# Side-chain swaps in a minibinder against a putative restriction endonuclease

The target was a putative restriction endonuclease domain-containing protein from Hyphomicrobiales.

Target sequence: MGIAEPGRMSADAFLDWLARQSERHELVDGFPVRLMAGAKQSHNVVTTNLVVVLAPSAKASGCRTTSSDTAVRTGSHSIRFPDVVVDCGPPDPSAREAANPTVVVEVASPGTSVVDLTDKLDEYRRHAAIRVIVLVEPDIVSVKVYRRIDAERWAVERYDTLDATIPVPEIDTAIAVADVYDTLEPAPAPRLRLVGGSQPGG

Starting binder sequence: MIKKMFAKNKELFDKAIDKIEEYFDNNPEADEFNLENADLELHWHKVDDGIGVELVLEPVGDPDMEEHEKLFDKLVEVVKKALQ

Computed backbone of the complex, before any changes:
């Protein structure tokens, strides 16, 4: 018995289809793209550290913090799964997607191309609820923050020392950069960052 | 700011990295400007007969854009020469 062939899918159809799959996928411009399993320990530790750092203040602000498996609907034909999501919308335990993802976190993986990252950031910046996008390099001290100024404009901030603190007034907290990298020994941020990427599944 | 380029092989790509580092070692005011005001990245991906390369220099905060563009143009020159 063959697996149902994916076509150009709406986000709604994708979530139903995904529930029947054994492998994780994102929806990119109407096409399911399989996600590779297995991440480096540094990626997983940073992801966990960010959940630990964000969850208490998010909860106090009426939000929920989740990792990896929360769908963020970025368009009628696009769904992403950020490494961490802070959802400040009304709780719905039966929902399979974030209601109002206020903060999204991406922890870098090998093989991400400039095109893939640009498309993802454009999707997040167009999302009405996302106010903060955090990009973390797991092996060097480098955190980039895209912060919404208003409906159309975003600021870019960079934090590349362990003694820095990242303000997140959107959920009444701050992130100590040292806490992002807790238990790891990241290299200092280089003056030049190398970004290699795999192509989208195609 | 983004400039798309091409490296025939990994050795030339690595040379471009080394030349960028050498440029900053020899130009401490540019190094300080980059550290405080910019986000410098070199992106790569496999293509049919080599490596696609993108030099990216994004402003951070609200820097002097004339100086930012001057740095970007100089870094493009450095990388192009290394990739020859």
């Amino acid at each position: 018995m063959g697996i149902a062939e994916p076509g150009r899918m709406s986000a709604d159809a994708f979530l139903d289809w995904l529930a029947r799959q054994s492998e994780r996928h994102e929806l990119v411009d109407g096409f399911p793209v399989r996600l590779m399993a297995g991440a480096k320990q540094s990626h997983n530790v940073v992801t966990t550290n960010l959940v630990v750092v964000l969850a208490p203040s998010a909860k106090a602000s009426g939000c929920r913090t989740t990792s990896s498996d929360t769908a963020v609907r970025t368009g009628s034909h696009s769904i992403r799964f950020p490494d961490v999501v802070v959802d400040c919308g009304p709780p719905d335990p039966s929902a399979r997607e974030a209601a109002n993802p206020t903060v999204v976190v991406e922890v870098a993986s090998p093989g991400t191309s400039v095109v893939d990252l640009t498309d993802k950031l454009d999707e997040y910046r167009r999302h009405a609820a996302i106010r903060v996008i955090v990009l973390v390099e797991p092996d060097i001290v480098s955190v980039k923050v895209y912060r919404r100024i208003d409906a159309e404009r975003w600021a870019v901030e960079r934090y590349d020392t362990l003694d820095a603190t990242i303000p997140v007034p959107e959920i009444d907290t701050a992130i100590a950069v040292a806490d992002v990298y807790d238990t790891l020994e990241p290299a200092p941020a280089p003056r030049l960052r190398l970004v290699g990427g795999s192509q989208p599944g195609g | 700011m983004i400039k798309k380029m091409f490296a025939k092989n990994k050795e030339l790509f690595d040379k471009a990295i080394d030349k960028i580092e050498e440029y900053f070692d020899n130009n401490p005011e540019a190094d300080e400007f980059n550290l405080e005001n910019a986000d410098l990245e070199l992106h790569w991906h496999k293509v049919d007969d080599g490596i696609g390369v993108e030099l990216v220099l994004e402003p951070v905060g609200d820097p002097d854009m004339e100086e930012h563009e001057k740095l970007f143009d100089k870094l493009v020159e450095v990388v192009k020469k290394a990739l020859q």

All structures and binding effects here are model predictions, so experiments might show something different.

## Design 1: p.Ile17Ala

The swap p.Ile17Ala, in the binder's first helix, ranked far worse than the starting sequence, which remained the baseline. Ile17 had rested against the target's Leu192 and Leu194, whereas the alanine variant could not be placed reliably on the target. Reduced hydrophobic packing may have been more than this particular sequence could tolerate.

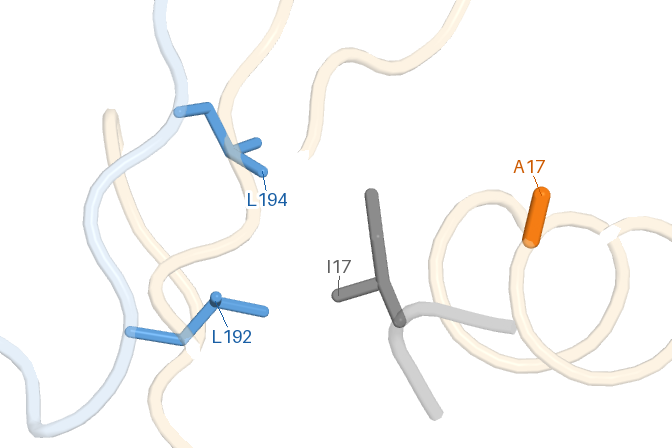
The binder's p.Ile17Ala swap overlaid on the baseline pose, with the old side chain gray, the new one orange, and target Leu192 and Leu194 blue. Here and below, any dashes link polar atoms that lie close in one sampled model; the discussion ignores those that don't recur across predictions.

## Design 2: p.Asp31Glu

Predicted affinity was essentially unchanged by p.Asp31Glu in the second helix. Glutamate is one methylene longer than aspartate, and it preserved the salt bridge to target Arg191. Elsewhere, binder Leu42 gained packing against target Leu192, while binder Leu40 lost its backbone hydrogen bond to target Arg193 and binder Glu58 its salt bridge to target Lys144. The swap was not kept.

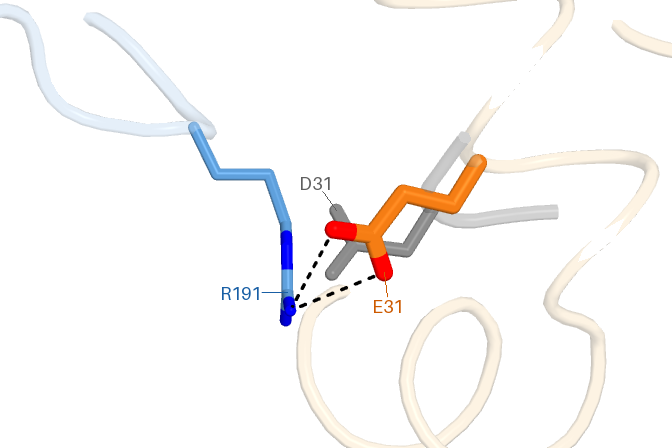
The p.Asp31Glu swap beside target Arg191.

## Design 3: p.Leu35Glu

Also in the second helix, p.Leu35Glu was expected to enhance affinity, and it entered the baseline. Both residues made a backbone hydrogen bond to target Arg158, so the contacts did not explain the gain. An acidic side chain may simply have suited the surroundings of that arginine better than a hydrophobic one.

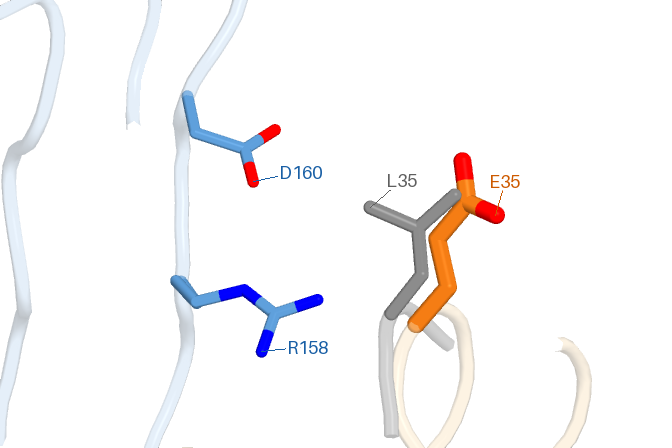
The p.Leu35Glu swap with target Arg158 and Asp160.

## Design 4: p.Ala38Tyr

With p.Ala38Tyr in the second strand, predicted affinity decreased. The backbone hydrogen bond to target Arg158 survived, and binder Asp39 gained a salt bridge to that arginine, but binder Val60 lost contact with target Val156. The bulky ring may have shifted the neighboring parts of the interface. The baseline kept its alanine.

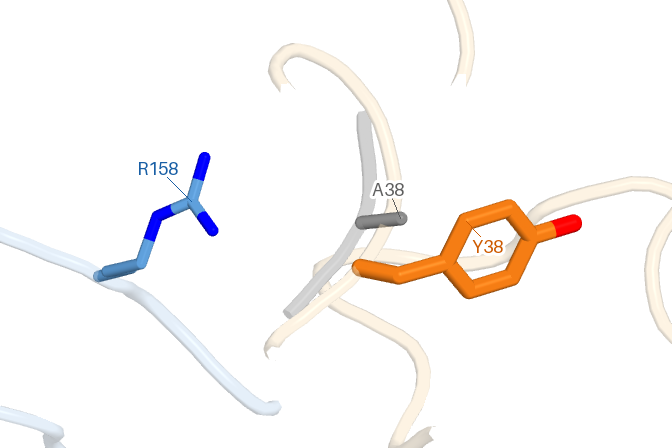
Target Arg158 alongside the p.Ala38Tyr swap.

## Design 5: p.Asn34Gln

The second-helix swap p.Asn34Gln ranked far worse and was discarded. In the baseline, Asn34 had only grazed target Arg158 and Arg191, yet the glutamine variant gave no trustworthy bound arrangement. Such light contacts did not account for so large an effect, though the site may have lacked room for a longer amide.

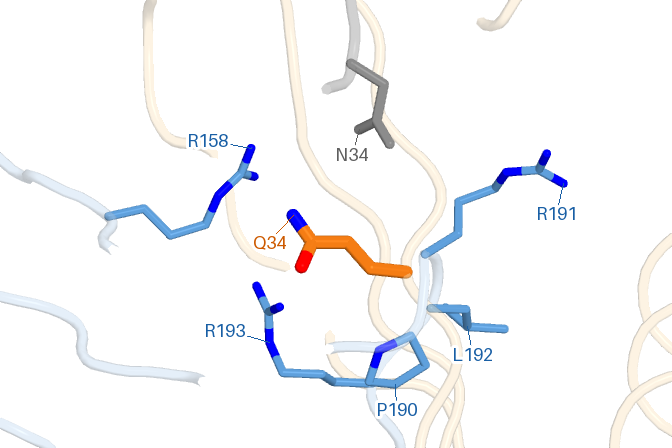
The p.Asn34Gln variant overlaid on the baseline pose, with target Arg158 and Pro190 through Arg193.

## Design 6: p.Glu21Ala

In the first helix, p.Glu21Ala was expected to reduce affinity. Glu21 had engaged target Arg191 through both a backbone hydrogen bond and a salt bridge. Alanine retained only the hydrogen bond, which suggested that the charge pairing made its own contribution. Glutamate stayed in the baseline.

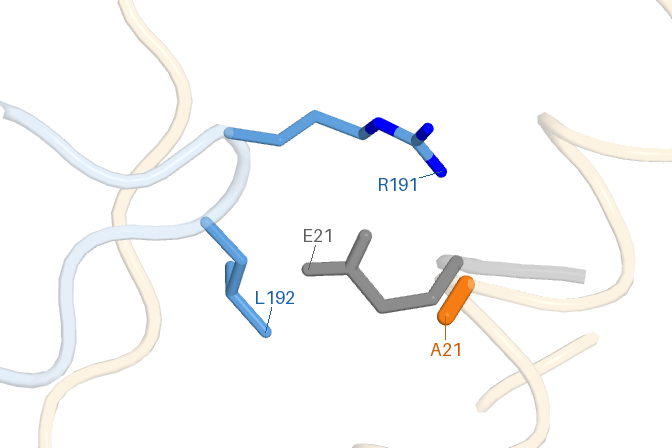
The p.Glu21Ala swap near target Arg191 and Leu192.

## Design 7: p.Glu35Pro

Predicted affinity decreased with p.Glu35Pro, so the baseline retained Glu35. The backbone hydrogen bond to target Arg158 persisted, and binder Asp39 picked up a salt bridge to that residue. However, target Arg191 lost its backbone hydrogen bond with binder Glu21 and its salt bridge with binder Asp25. Proline restricts backbone geometry, and it may have distorted the second helix enough to disturb these more distant contacts.

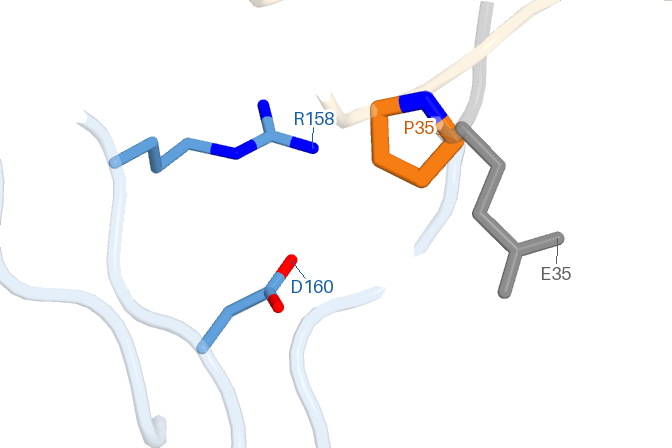
The p.Glu35Pro swap with target Arg158 and Asp160.

## Design 8: p.Asp39Glu

The design carrying p.Asp39Glu in the second strand ranked worse and was set aside. Asp39 had lain against target Lys144 and formed salt bridges with it and target Arg193. Glutamate merely brushed those residues and target Arg158, while binder Glu58 lost its polar links to target Lys144 and Tyr146. Since the charge was unchanged, the extra length probably put the carboxylate out of position.

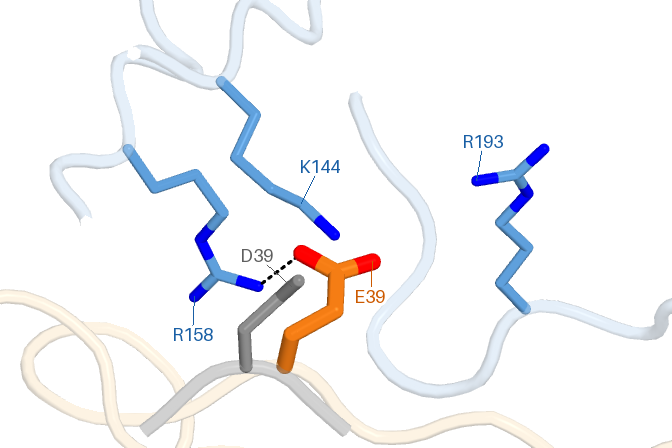
The p.Asp39Glu swap among target Lys144, Arg158 and Arg193.

## Design 9: p.Pro59Met

In the third strand, p.Pro59Met left predicted affinity about the same and was not carried forward. Proline and methionine each made only marginal contact with target Val156. A side chain so little involved in the interface presumably had little to gain from added hydrophobic surface.

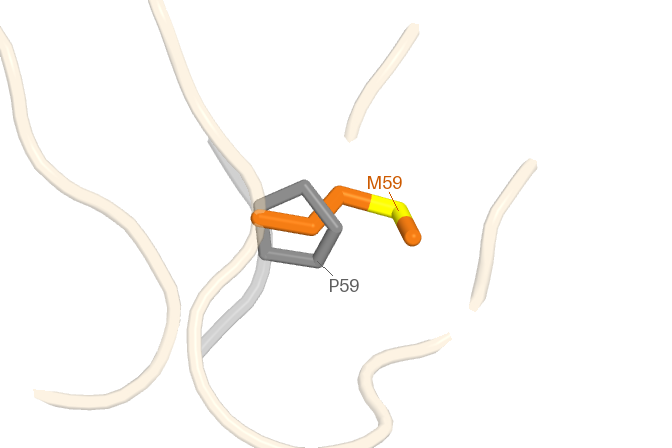
The p.Pro59Met swap, with no target residue near enough to be drawn.

## Design 10: p.Val60Asp

The loop swap p.Val60Asp ranked far worse, leaving the baseline as it was. Val60 had nestled against target Val156, Glu157 and Arg158, but with aspartate the model found no dependable placement for the binder. A likely reason was that the swap removed nonpolar packing while bringing a negative charge close to the target's Glu157.

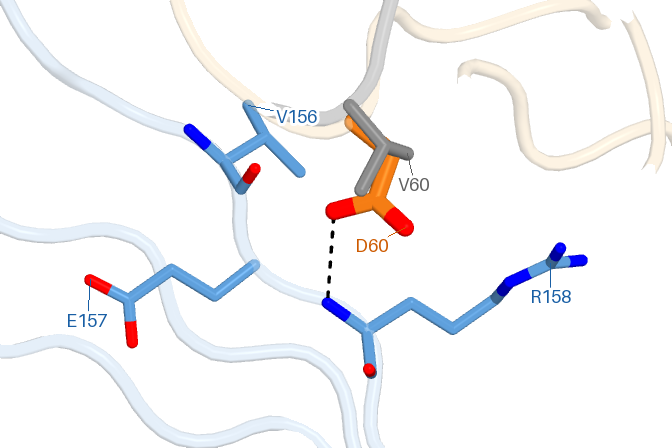
The p.Val60Asp swap with target Val156, Glu157 and Arg158.

## Design 11: p.Glu54Tyr

Predicted affinity increased with p.Glu54Tyr in the third strand, and this design became the baseline. Glu54 had scarcely reached target Val114, whereas tyrosine packed against it. An aromatic ring offers a valine a broad nonpolar face that a carboxylate cannot, which plausibly explained the improvement.

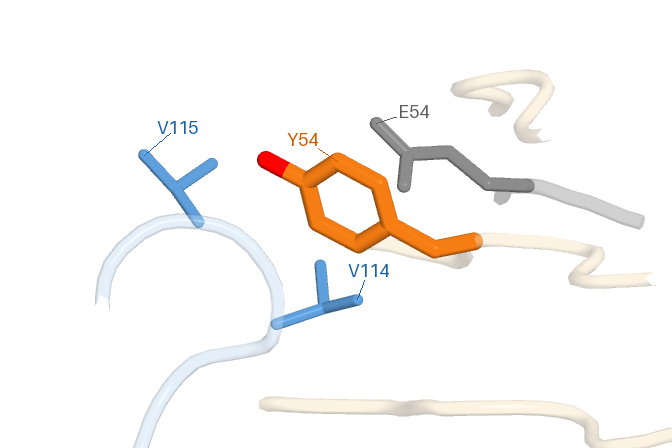
The p.Glu54Tyr swap beside target Val114 and Val115.

## Design 12: p.Ile17Ala

Applied to a baseline that now held Glu35 and Tyr54, p.Ile17Ala ranked better and was kept. Alanine gave up target Leu192 but still touched target Leu194, which binder Phe13 now also reached, and binder Tyr54 extended its packing to target Val115. Binder Glu41 lost its salt bridge to target Lys144, and binder Asp39 and Glu58 lost packing against target Arg158 and Val156, respectively.

The same swap had ranked far worse in the starting sequence. The intervening changes may have steadied the complex enough to let it repack around a smaller residue, although neither was tested alone with Ala17.

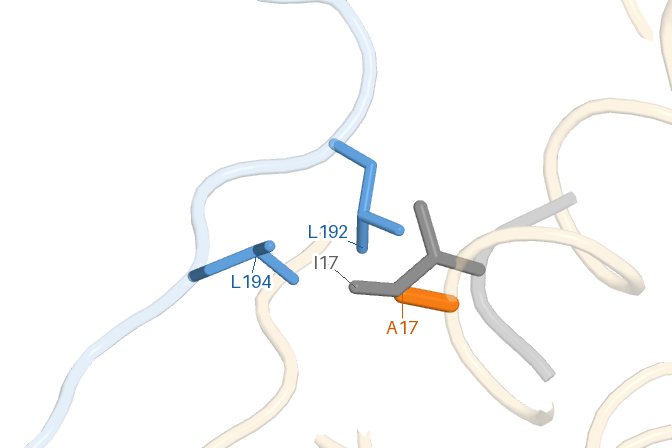
The p.Ile17Ala swap with target Leu192 and Leu194.

## Design 13: p.Glu58Thr

The third-strand swap p.Glu58Thr was expected to enhance affinity and joined the baseline. Glu58 had formed a salt bridge with target Lys144 and had both packed against and hydrogen-bonded to target Tyr146. Threonine, a short, branched residue well suited to strands, leaned on target Val156 instead.

Binder Glu41 regained its bridge to target Lys144, and binder Asp62 gained packing against target Ile149 and a salt bridge to target Arg153. Together, these changes apparently outweighed the losses, which included binder Phe13's contact with target Leu194.

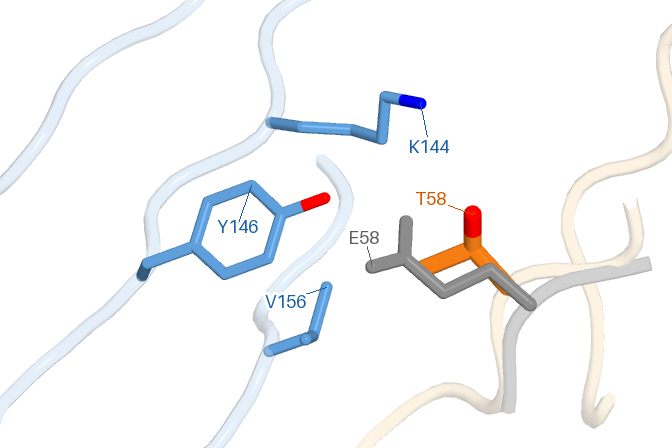
The p.Glu58Thr swap among target Lys144, Tyr146 and Val156.

## Design 14: p.Asp31Glu

On this baseline, p.Asp31Glu ranked worse and was dropped. Glutamate kept the salt bridge to target Arg191 and added packing against it, and binder Val60 gained contact with target Val156 and Glu157. However, binder Ile2 parted from target Thr118, and binder Asp62 from target Ile149 and Arg153. The earlier neutral swap may now have shifted the binder away from useful contacts elsewhere.

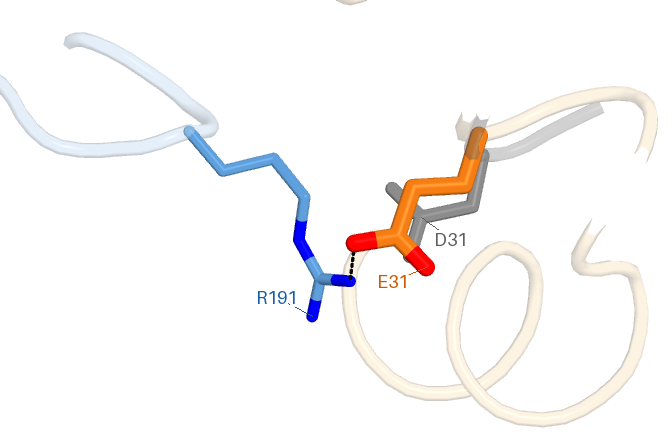
Target Arg191 alongside the p.Asp31Glu swap.

## Design 15: p.Glu41Trp

Predicted affinity decreased sharply with p.Glu41Trp in the second strand, so Glu41 stayed. It had formed salt bridges with target Lys144 and Arg193, whereas tryptophan offered only packing against target Arg193 and Val195. Binder Ile2, Tyr54 and Thr58 also lost contact with target Thr118, Val114 and Val156, respectively. Lost charge and added bulk probably both mattered, despite new salt bridges from binder Asp39 to target Arg158 and Arg193.

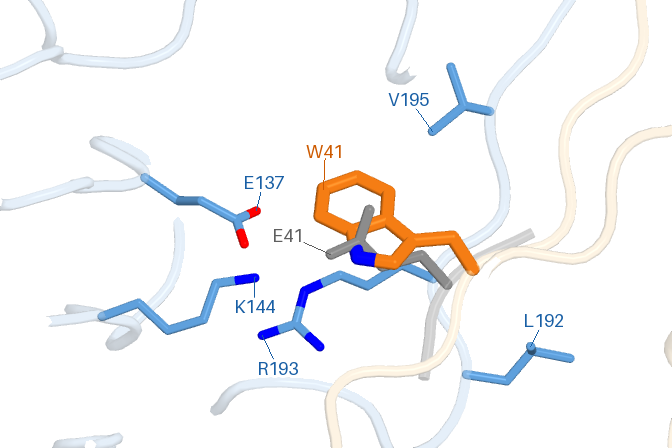
The p.Glu41Trp swap with target residues including Lys144, Arg193 and Val195.

## Design 16: p.Asp25Lys

The first-helix charge reversal p.Asp25Lys was expected to reduce affinity greatly and was not adopted. Asp25 had formed a salt bridge with target Arg191, but lysine found no lasting partner on the target. Binder Glu21 also lost its backbone hydrogen bond to that arginine, and binder Asp62 lost target Ile149 and Arg153. Replacing attraction with repulsion was the likely cause.

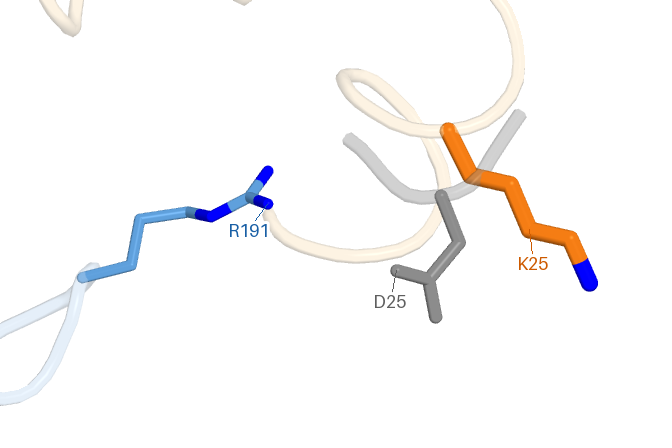
The p.Asp25Lys swap beside target Arg191.

## Design 17: p.Asp39Asn

With p.Asp39Asn in the second strand, the design ranked far worse, and the baseline stood. Asparagine packed against target Lys144 and Arg158, but its neutral amide could not keep aspartate's salt bridge to the lysine. Binder Asp62 also lost contact with target Ile149, Arg153 and Ala155. Taken with p.Asp39Glu, this suggested that the position needed both a negative charge and a short side chain.

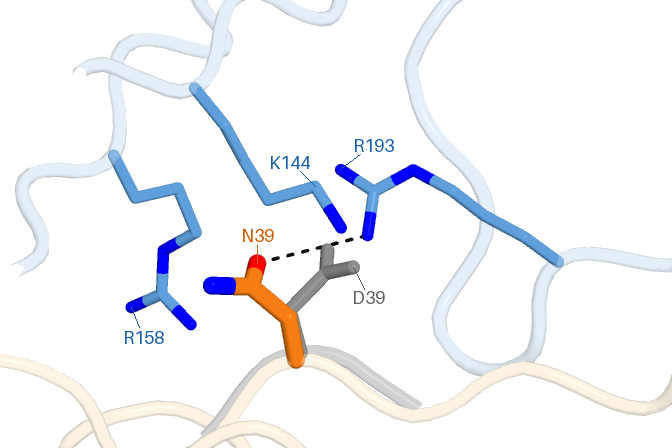
The p.Asp39Asn swap among target Lys144, Arg158 and Arg193.

## The combined swaps: p.Ile17Ala/p.Leu35Glu/p.Glu54Tyr/p.Glu58Thr

Design 13 was the best overall. It ranked far better than the start, and its interface was predicted with confidence.

Final binder sequence: MIKKMFAKNKELFDKAADKIEEYFDNNPEADEFNEENADLELHWHKVDDGIGVYLVLTPVGDPDMEEHEKLFDKLVEVVKKALQ

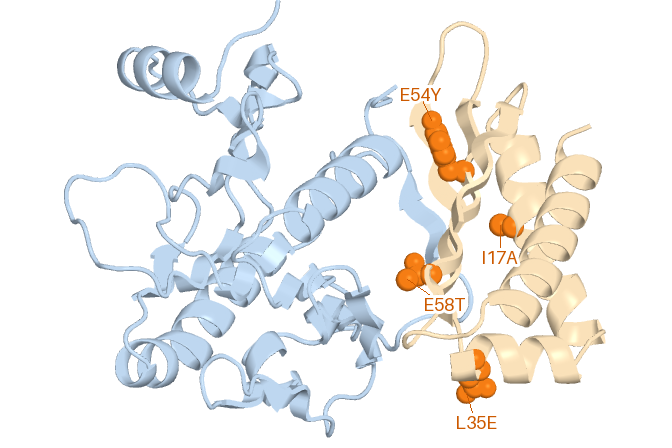
The final complex, with the target pale blue, the binder pale orange, and the side chains that differ from the start as orange spheres.

## What the predictions favor against this target

The modelled interface rested on backbone pairing between binder Leu40, Leu42 and Trp44 and target Arg193, Val195 and Gly197, although no swap tested those positions. Around it, the predictions favored acidic binder side chains facing the target's basic ones: Glu21, Asp25 and Asp31 at target Arg191, Asp39 at target Lys144, and Glu41 at target Lys144 and Arg193. Glutamate was also preferred at binder position 35, near target Arg158.

Other sites favored well-fitted, uncharged packing: binder Tyr54 against target Val114 and Val115, binder Thr58 against target Val156, and binder Val60 against target Arg158. Binder position 17 held a nonpolar residue against target Leu194, with the better size depending on the rest of the sequence.

The predictions argued against neutralizing binder Glu21, Asp39 or Glu41, reversing the charge of Asp25, or making position 60 acidic. They also disfavored proline at binder position 35 and large aromatics at 38 and 41. Even one extra methylene was costly at positions 34 and 39, and at 31 in the final sequence, so side-chain length deserved as much attention as charge.